# Minibinder variants against S-adenosylmethionine decarboxylase

The target is S-adenosylmethionine decarboxylase proenzyme from Enterobacterales.

Target sequence: MLTDKKDSSGFSFNGNHVFAEFYGVEDSLLNDENYLSEIMRNAVEVCGATILNETSHKFYPEGVTTLLLLSESHASIHTYPSHTAAFVDIFTCGDCDPKVAIQQIEKALKPKKVHSTCIIRGETNND

Starting binder: GEEMEELEREERKLIKAIRILRMFIPDLRELLRQNPGRREIRISIEPRLNALHNAHILLREARRRMREVEAAAQ

Co-folded model of the target and the binder:
Amino acid sequence: MLTDKKDSSGFSFNGNHVFAEFYGVEDSLLNDENYLSEIMRNAVEVCGATILNETSHKFYPEGVTTLLLLSESHASIHTYPSHTAAFVDIFTCGDCDPKVAIQQIEKALKPKKVHSTCIIRGETNND
Amino acid sequence: GEEMEELEREERKLIKAIRILRMFIPDLRELLRQNPGRREIRISIEPRLNALHNAHILLREARRRMREVEAAAQ
Repeated sequence: MLTDKKDSSGFSFNGNHVFAEFYGVEDSLLNDENYLSEIMRNAVEVCGATILNETSHKFYPEGVTTLLLLSESHASIHTYPSHTAAFVDIFTCGDCDPKVAIQQIEKALKPKKVHSTCIIRGETNND
Repeated sequence: GEEMEELEREERKLIKAIRILRMFIPDLRELLRQNPGRREIRISIEPRLNALHNAHILLREARRRMREVEAAAQ
């Protein structure tokens, strides 16, 4: 049920949306749909998110996308094996810490380089 | 049975995925408009459009299979 405490006080409805780029990842990991789903599930559970649903798809000619539906939020990974890259976005509400999830994914994918950024979402993100 | 239970679980998961994808795709498009240099957002939108399309296909298949299972049990 939606709460009406979405105001500027910062507790009601603010979220962090982290976008992370992983480069230099082993090609075989980026094609492994089951492993990628396991990585994403573990990562969001470690940061305290509750998974409501998940789906994954293999794309032609390459790449995997995994989507996790969380309580009022979501997370995804999509991979580009030919570029040895993976792109992750994690949107969490409240006190969930998406940086913890990114650290878990980094351990699993063992990239040579990670670039990440965070966008605060909600009624106050336009200030 | 067990096959029916799996199909019902799959159907519920797909319905939720469709609802969430339809909710957040416009949200991500607006986020991109507010942050036009952030290609990371566009990269996130496109696979979700594909996932929405595929989720509708998979939902129709799950429902068709559920009808087949139910008919075979009668």

All structures and binding outcomes here are computed predictions, not measurements.

## 1. L21->S

Q: What does L21->S do in the binder's first helix?

A: It is predicted to destabilize the complex. Leucine rests against target L67, whereas the serine variant cannot be placed reliably. Serine probably offers too little nonpolar surface.

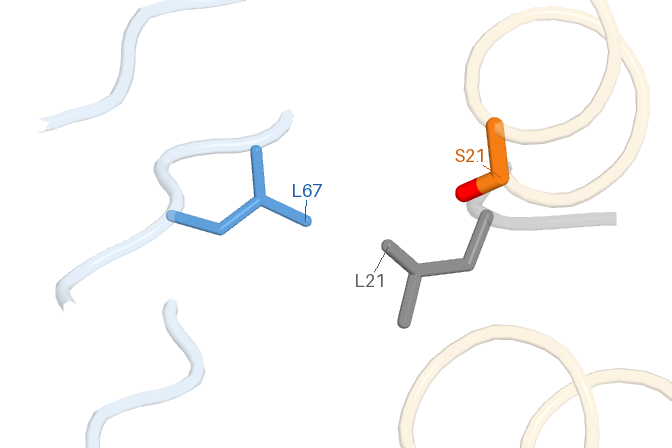
L21->S beside target L67, with the old side chain gray, the new one orange and target residues blue. Throughout, dashed lines are the polar contacts of just the one model drawn; only those that persist from model to model count as bonds in the text.

## 2. Q34->I

Q: How does Q34->I, later in that helix, fare?

A: Predicted binding is essentially unchanged. Neither side chain holds a steady target contact, although binder R39 gains a salt bridge to target E21. The parent sequence stays.

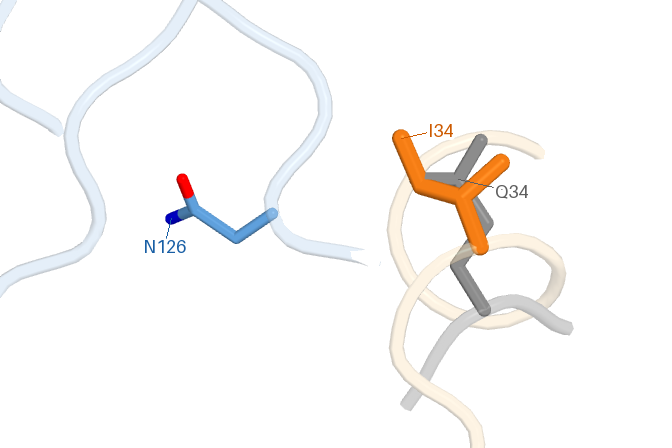
Q34->I with target N126.

## 3. A17->N

Q: What follows from A17->N in the first helix?

A: The calculation disfavors it. Alanine grazes target N53 and L69; asparagine leaves the binding arrangement uncertain. A polar amide may be costly to bury here.

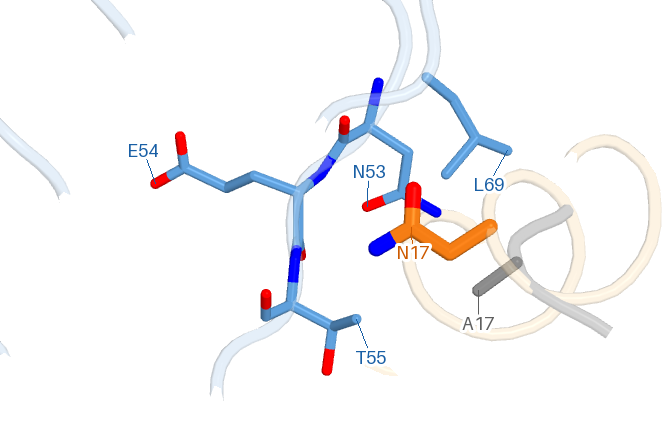
A17->N overlaid on the parent pose, with target N53, E54, T55 and L69.

## 4. R38->N

Q: Does R38->N in the binder's loop matter?

A: It is computed to be neutral and is not kept. Arginine hydrogen-bonds to target T117, while asparagine only brushes T117 and I119, suggesting that this bond is dispensable.

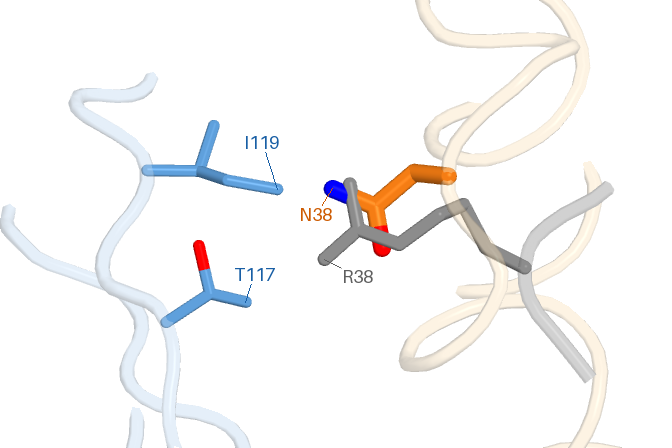
R38->N with target T117 and I119.

## 5. E40->Y

Q: What is the effect of E40->Y in the second helix?

A: This variant is a poorer predicted binder. Glutamate touches target F19 and the like-charged E21. Tyrosine removes that potential repulsion, yet no dependable pose emerges, perhaps because its ring is too bulky.

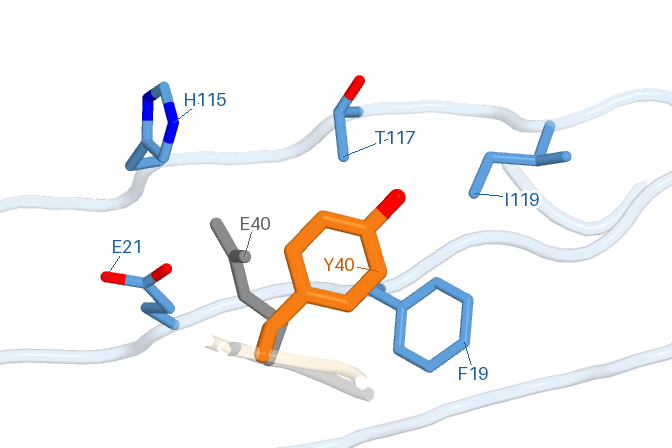
E40->Y overlaid on the parent pose, with target F19, E21, H115, T117 and I119.

## 6. L31->Y

Q: How does L31->Y in the first helix compare?

A: It is predicted to impair binding. Leucine nestles among target F19, I119 and R121, a space that may not accommodate a larger, hydroxyl-bearing ring. The variant's placement is uncertain.

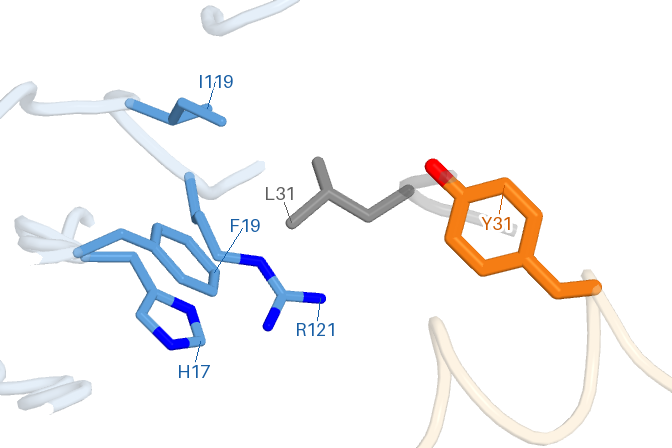
L31->Y overlaid on the parent pose, with target H17, F19, I119 and R121.

## 7. S44->I

Q: What happens with S44->I in the second helix?

A: The mutation is computed to be unfavorable. Serine lightly touches target F19 and D89, while isoleucine yields no trustworthy arrangement. A branched hydrocarbon could crowd the aspartate and cut it off from water.

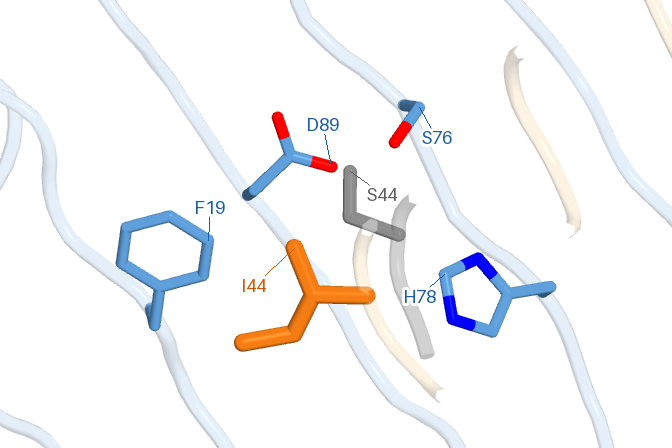
S44->I overlaid on the parent pose, with target F19, S76, H78 and D89.

## 8. R38->E

Q: What does the loop charge reversal R38->E do?

A: The calculation shows no clear preference, so the parent sequence remains. The hydrogen bond to target T117 gives way to contact with I119, and binder N50 gains a hydrogen bond to target Y80. Positive charge seems unnecessary here.

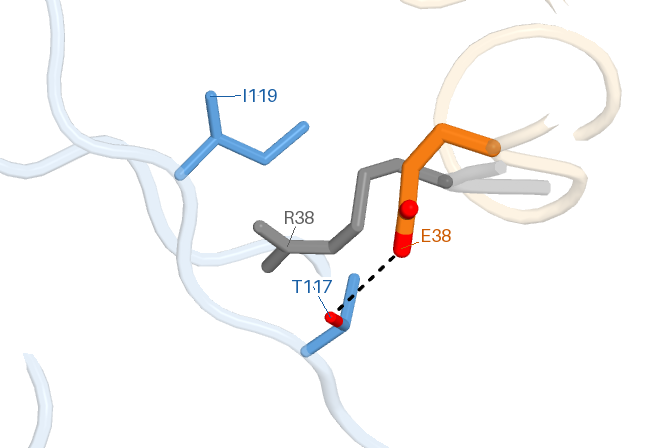
R38->E with target T117 and I119, the parent overlaid on the new pose.

## 9. L21->A

Q: How does L21->A in the first helix fare?

A: It is disfavored by the calculation. Without leucine against target L67, the binder again has no well-defined placement. Since alanine is nonpolar, lost bulk could explain both this result and serine's.

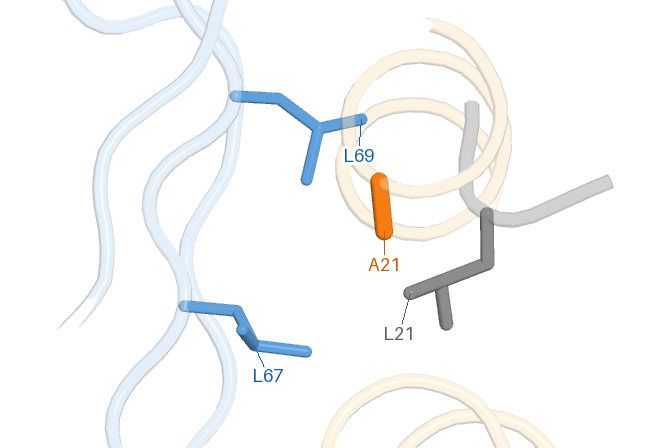
L21->A overlaid on the parent pose, with target L67 and L69.

## 10. A17->L

Q: What follows from A17->L, one helical turn earlier?

A: It is predicted to stabilize the complex and enters the parent sequence. Where alanine skims target N53 and L69, leucine lies against T55, H57 and L67. Binder F24 also gains contact with target L69. Given the asparagine result, the likely benefit is burial of more nonpolar surface.

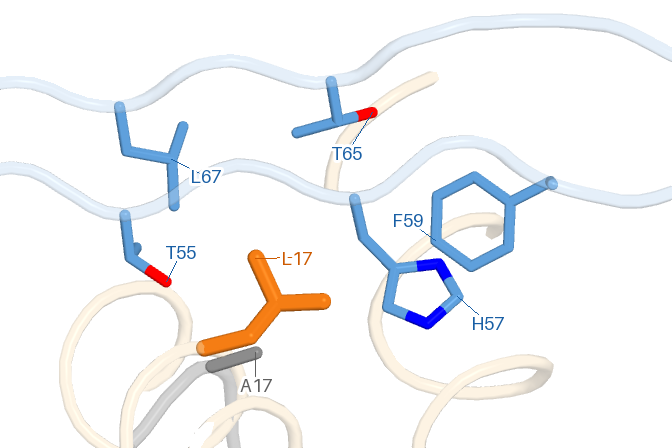
A17->L with target T55, H57, F59, T65 and L67, the parent overlaid on the new pose.

## 11. R48->H

Q: What is the effect of R48->H in the second helix?

A: This variant is a far better predicted binder and becomes the parent sequence. Arginine hydrogen-bonds to target S76, leans on H78 and forms a salt bridge with D89. Histidine gives up the bridge, keeps the other interactions and adds a hydrogen bond to H78. Its compact ring may fit this polar patch better than a long, flexible chain. Elsewhere, binder L28 now meets target H74.

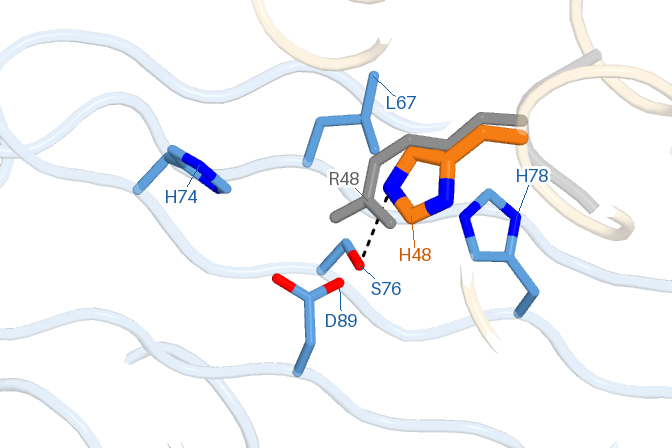
R48->H with target L67, H74, S76, H78 and D89.

## 12. H48->M

Q: What does H48->M do at the same position?

A: It is predicted to impair binding. Methionine still touches target H78 but loses histidine's hydrogen bonds to S76 and H78. Binder D27 also loses its bond to target H74. Filling the space is apparently not enough.

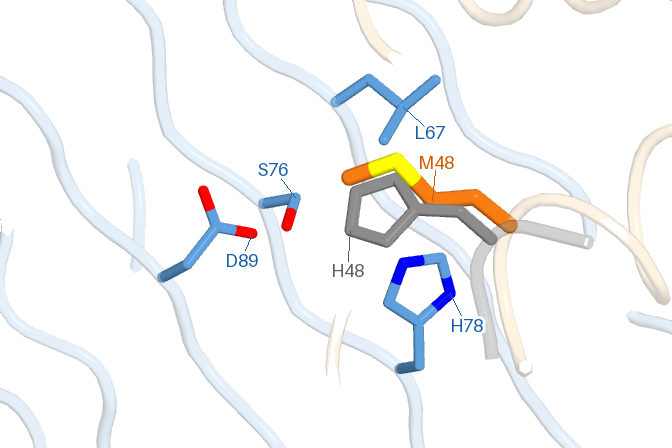
H48->M with target L67, S76, H78 and D89.

## 13. I41->V

Q: Does I41->V in the second helix matter?

A: Predicted binding stays level, and isoleucine is retained. The shorter valine keeps contact with target F19 but not I119. Binder L31 picks up the latter contact, which may compensate.

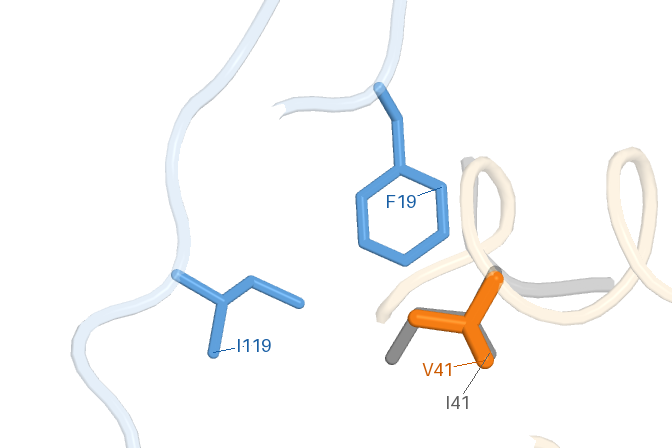
I41->V with target F19 and I119.

## 14. L58->E

Q: How does L58->E, farther along that helix, compare?

A: The calculation favors it, and it is carried forward. Leucine sits against target H57 and F59. Glutamate preserves the F59 contact while hydrogen-bonding to H57 and the backbone of Y60. This site seems to suit a short hydrocarbon stem with a hydrogen-bond acceptor at its tip.

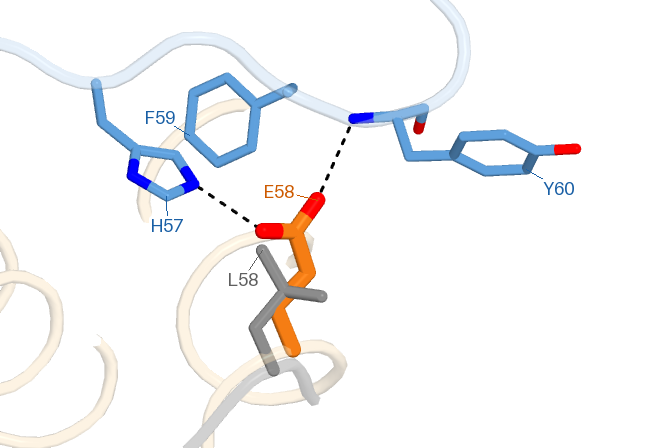
L58->E with target H57, F59 and Y60.

## 15. L21->Y

Q: What happens with L21->Y in the first helix?

A: It is computed to be strongly unfavorable. Tyrosine still meets target L67, but other contacts shift: binder L17 loses target H57, binder L28 loses target F19, and binder D27 no longer hydrogen-bonds to target H74. The larger ring may wedge the helix out of position.

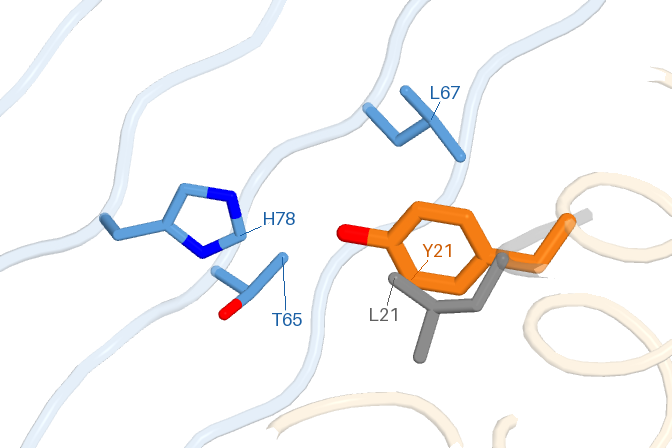
L21->Y with target T65, L67 and H78.

## 16. K16->G

Q: What is the effect of K16->G in the same helix?

A: It makes little predicted difference and is not adopted. Lysine hydrogen-bonds to target N53 and the E54 backbone and rests on T55, which glycine merely grazes. These bonds may add little because water competes for them.

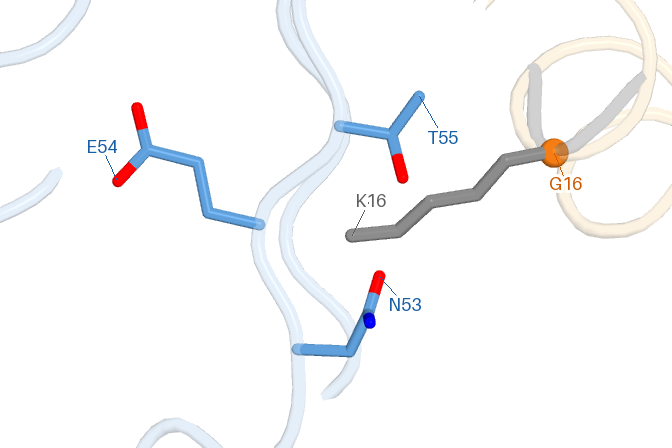
K16->G with target N53, E54 and T55.

## 17. H48->D

Q: How does H48->D in the second helix fare?

A: The mutation is predicted to destabilize the complex. Aspartate keeps a hydrogen bond to target H78 but loses the one to S76. It also brings a negative charge near target D89, probably causing repulsion.

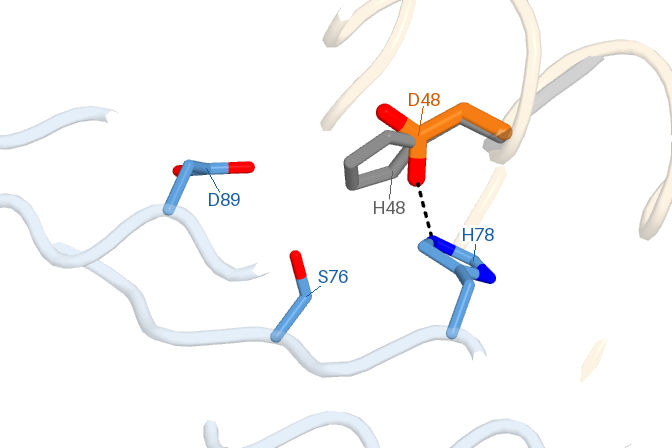
H48->D with target S76, H78 and D89.

## 18. P47->A

Q: What does the neighboring mutation P47->A do?

A: Computed binding is about the same, and proline stays. Proline touches target H78, Y80 and F87, while alanine reaches only H78. The contacts do not explain why this loss is tolerated.

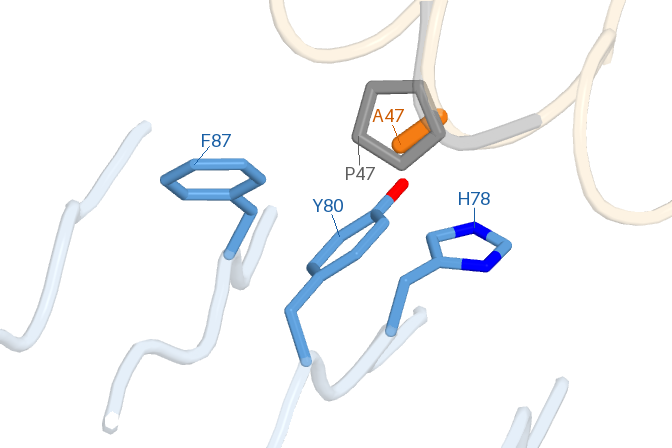
P47->A with target H78, Y80 and F87.

## What the predictions favor

The best design overall carries A17->L + R48->H + L58->E and is a far better predicted binder than the start, with a confidently modelled interface.

Final binder: GEEMEELEREERKLIKLIRILRMFIPDLRELLRQNPGRREIRISIEPHLNALHNAHIELREARRRMREVEAAAQ

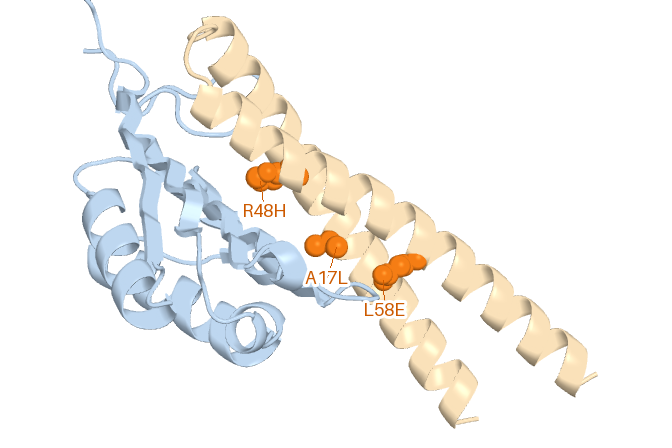
The final complex, with the target pale blue, the binder pale orange and the side chains from A17->L + R48->H + L58->E as orange spheres.

Along the binder's first helix, the predictions favor medium-sized nonpolar side chains: L17 and L21 against target L67, and L31 against target F19. Along the second, they favor well-placed hydrogen bonds, from H48 to target S76 and H78, and from E58 to target H57 and the Y60 backbone. Binder positions 16, 34, 38, 41 and 47 tolerate the substitutions tried, so a visible contact need not be an essential one.

The calculations disfavor alanine, serine and especially tyrosine at binder position 21, asparagine at 17, tyrosine at 31 or 40, and isoleucine at 44. At 48, they prefer histidine, which hydrogen-bonds to both partners, over arginine, methionine or aspartate.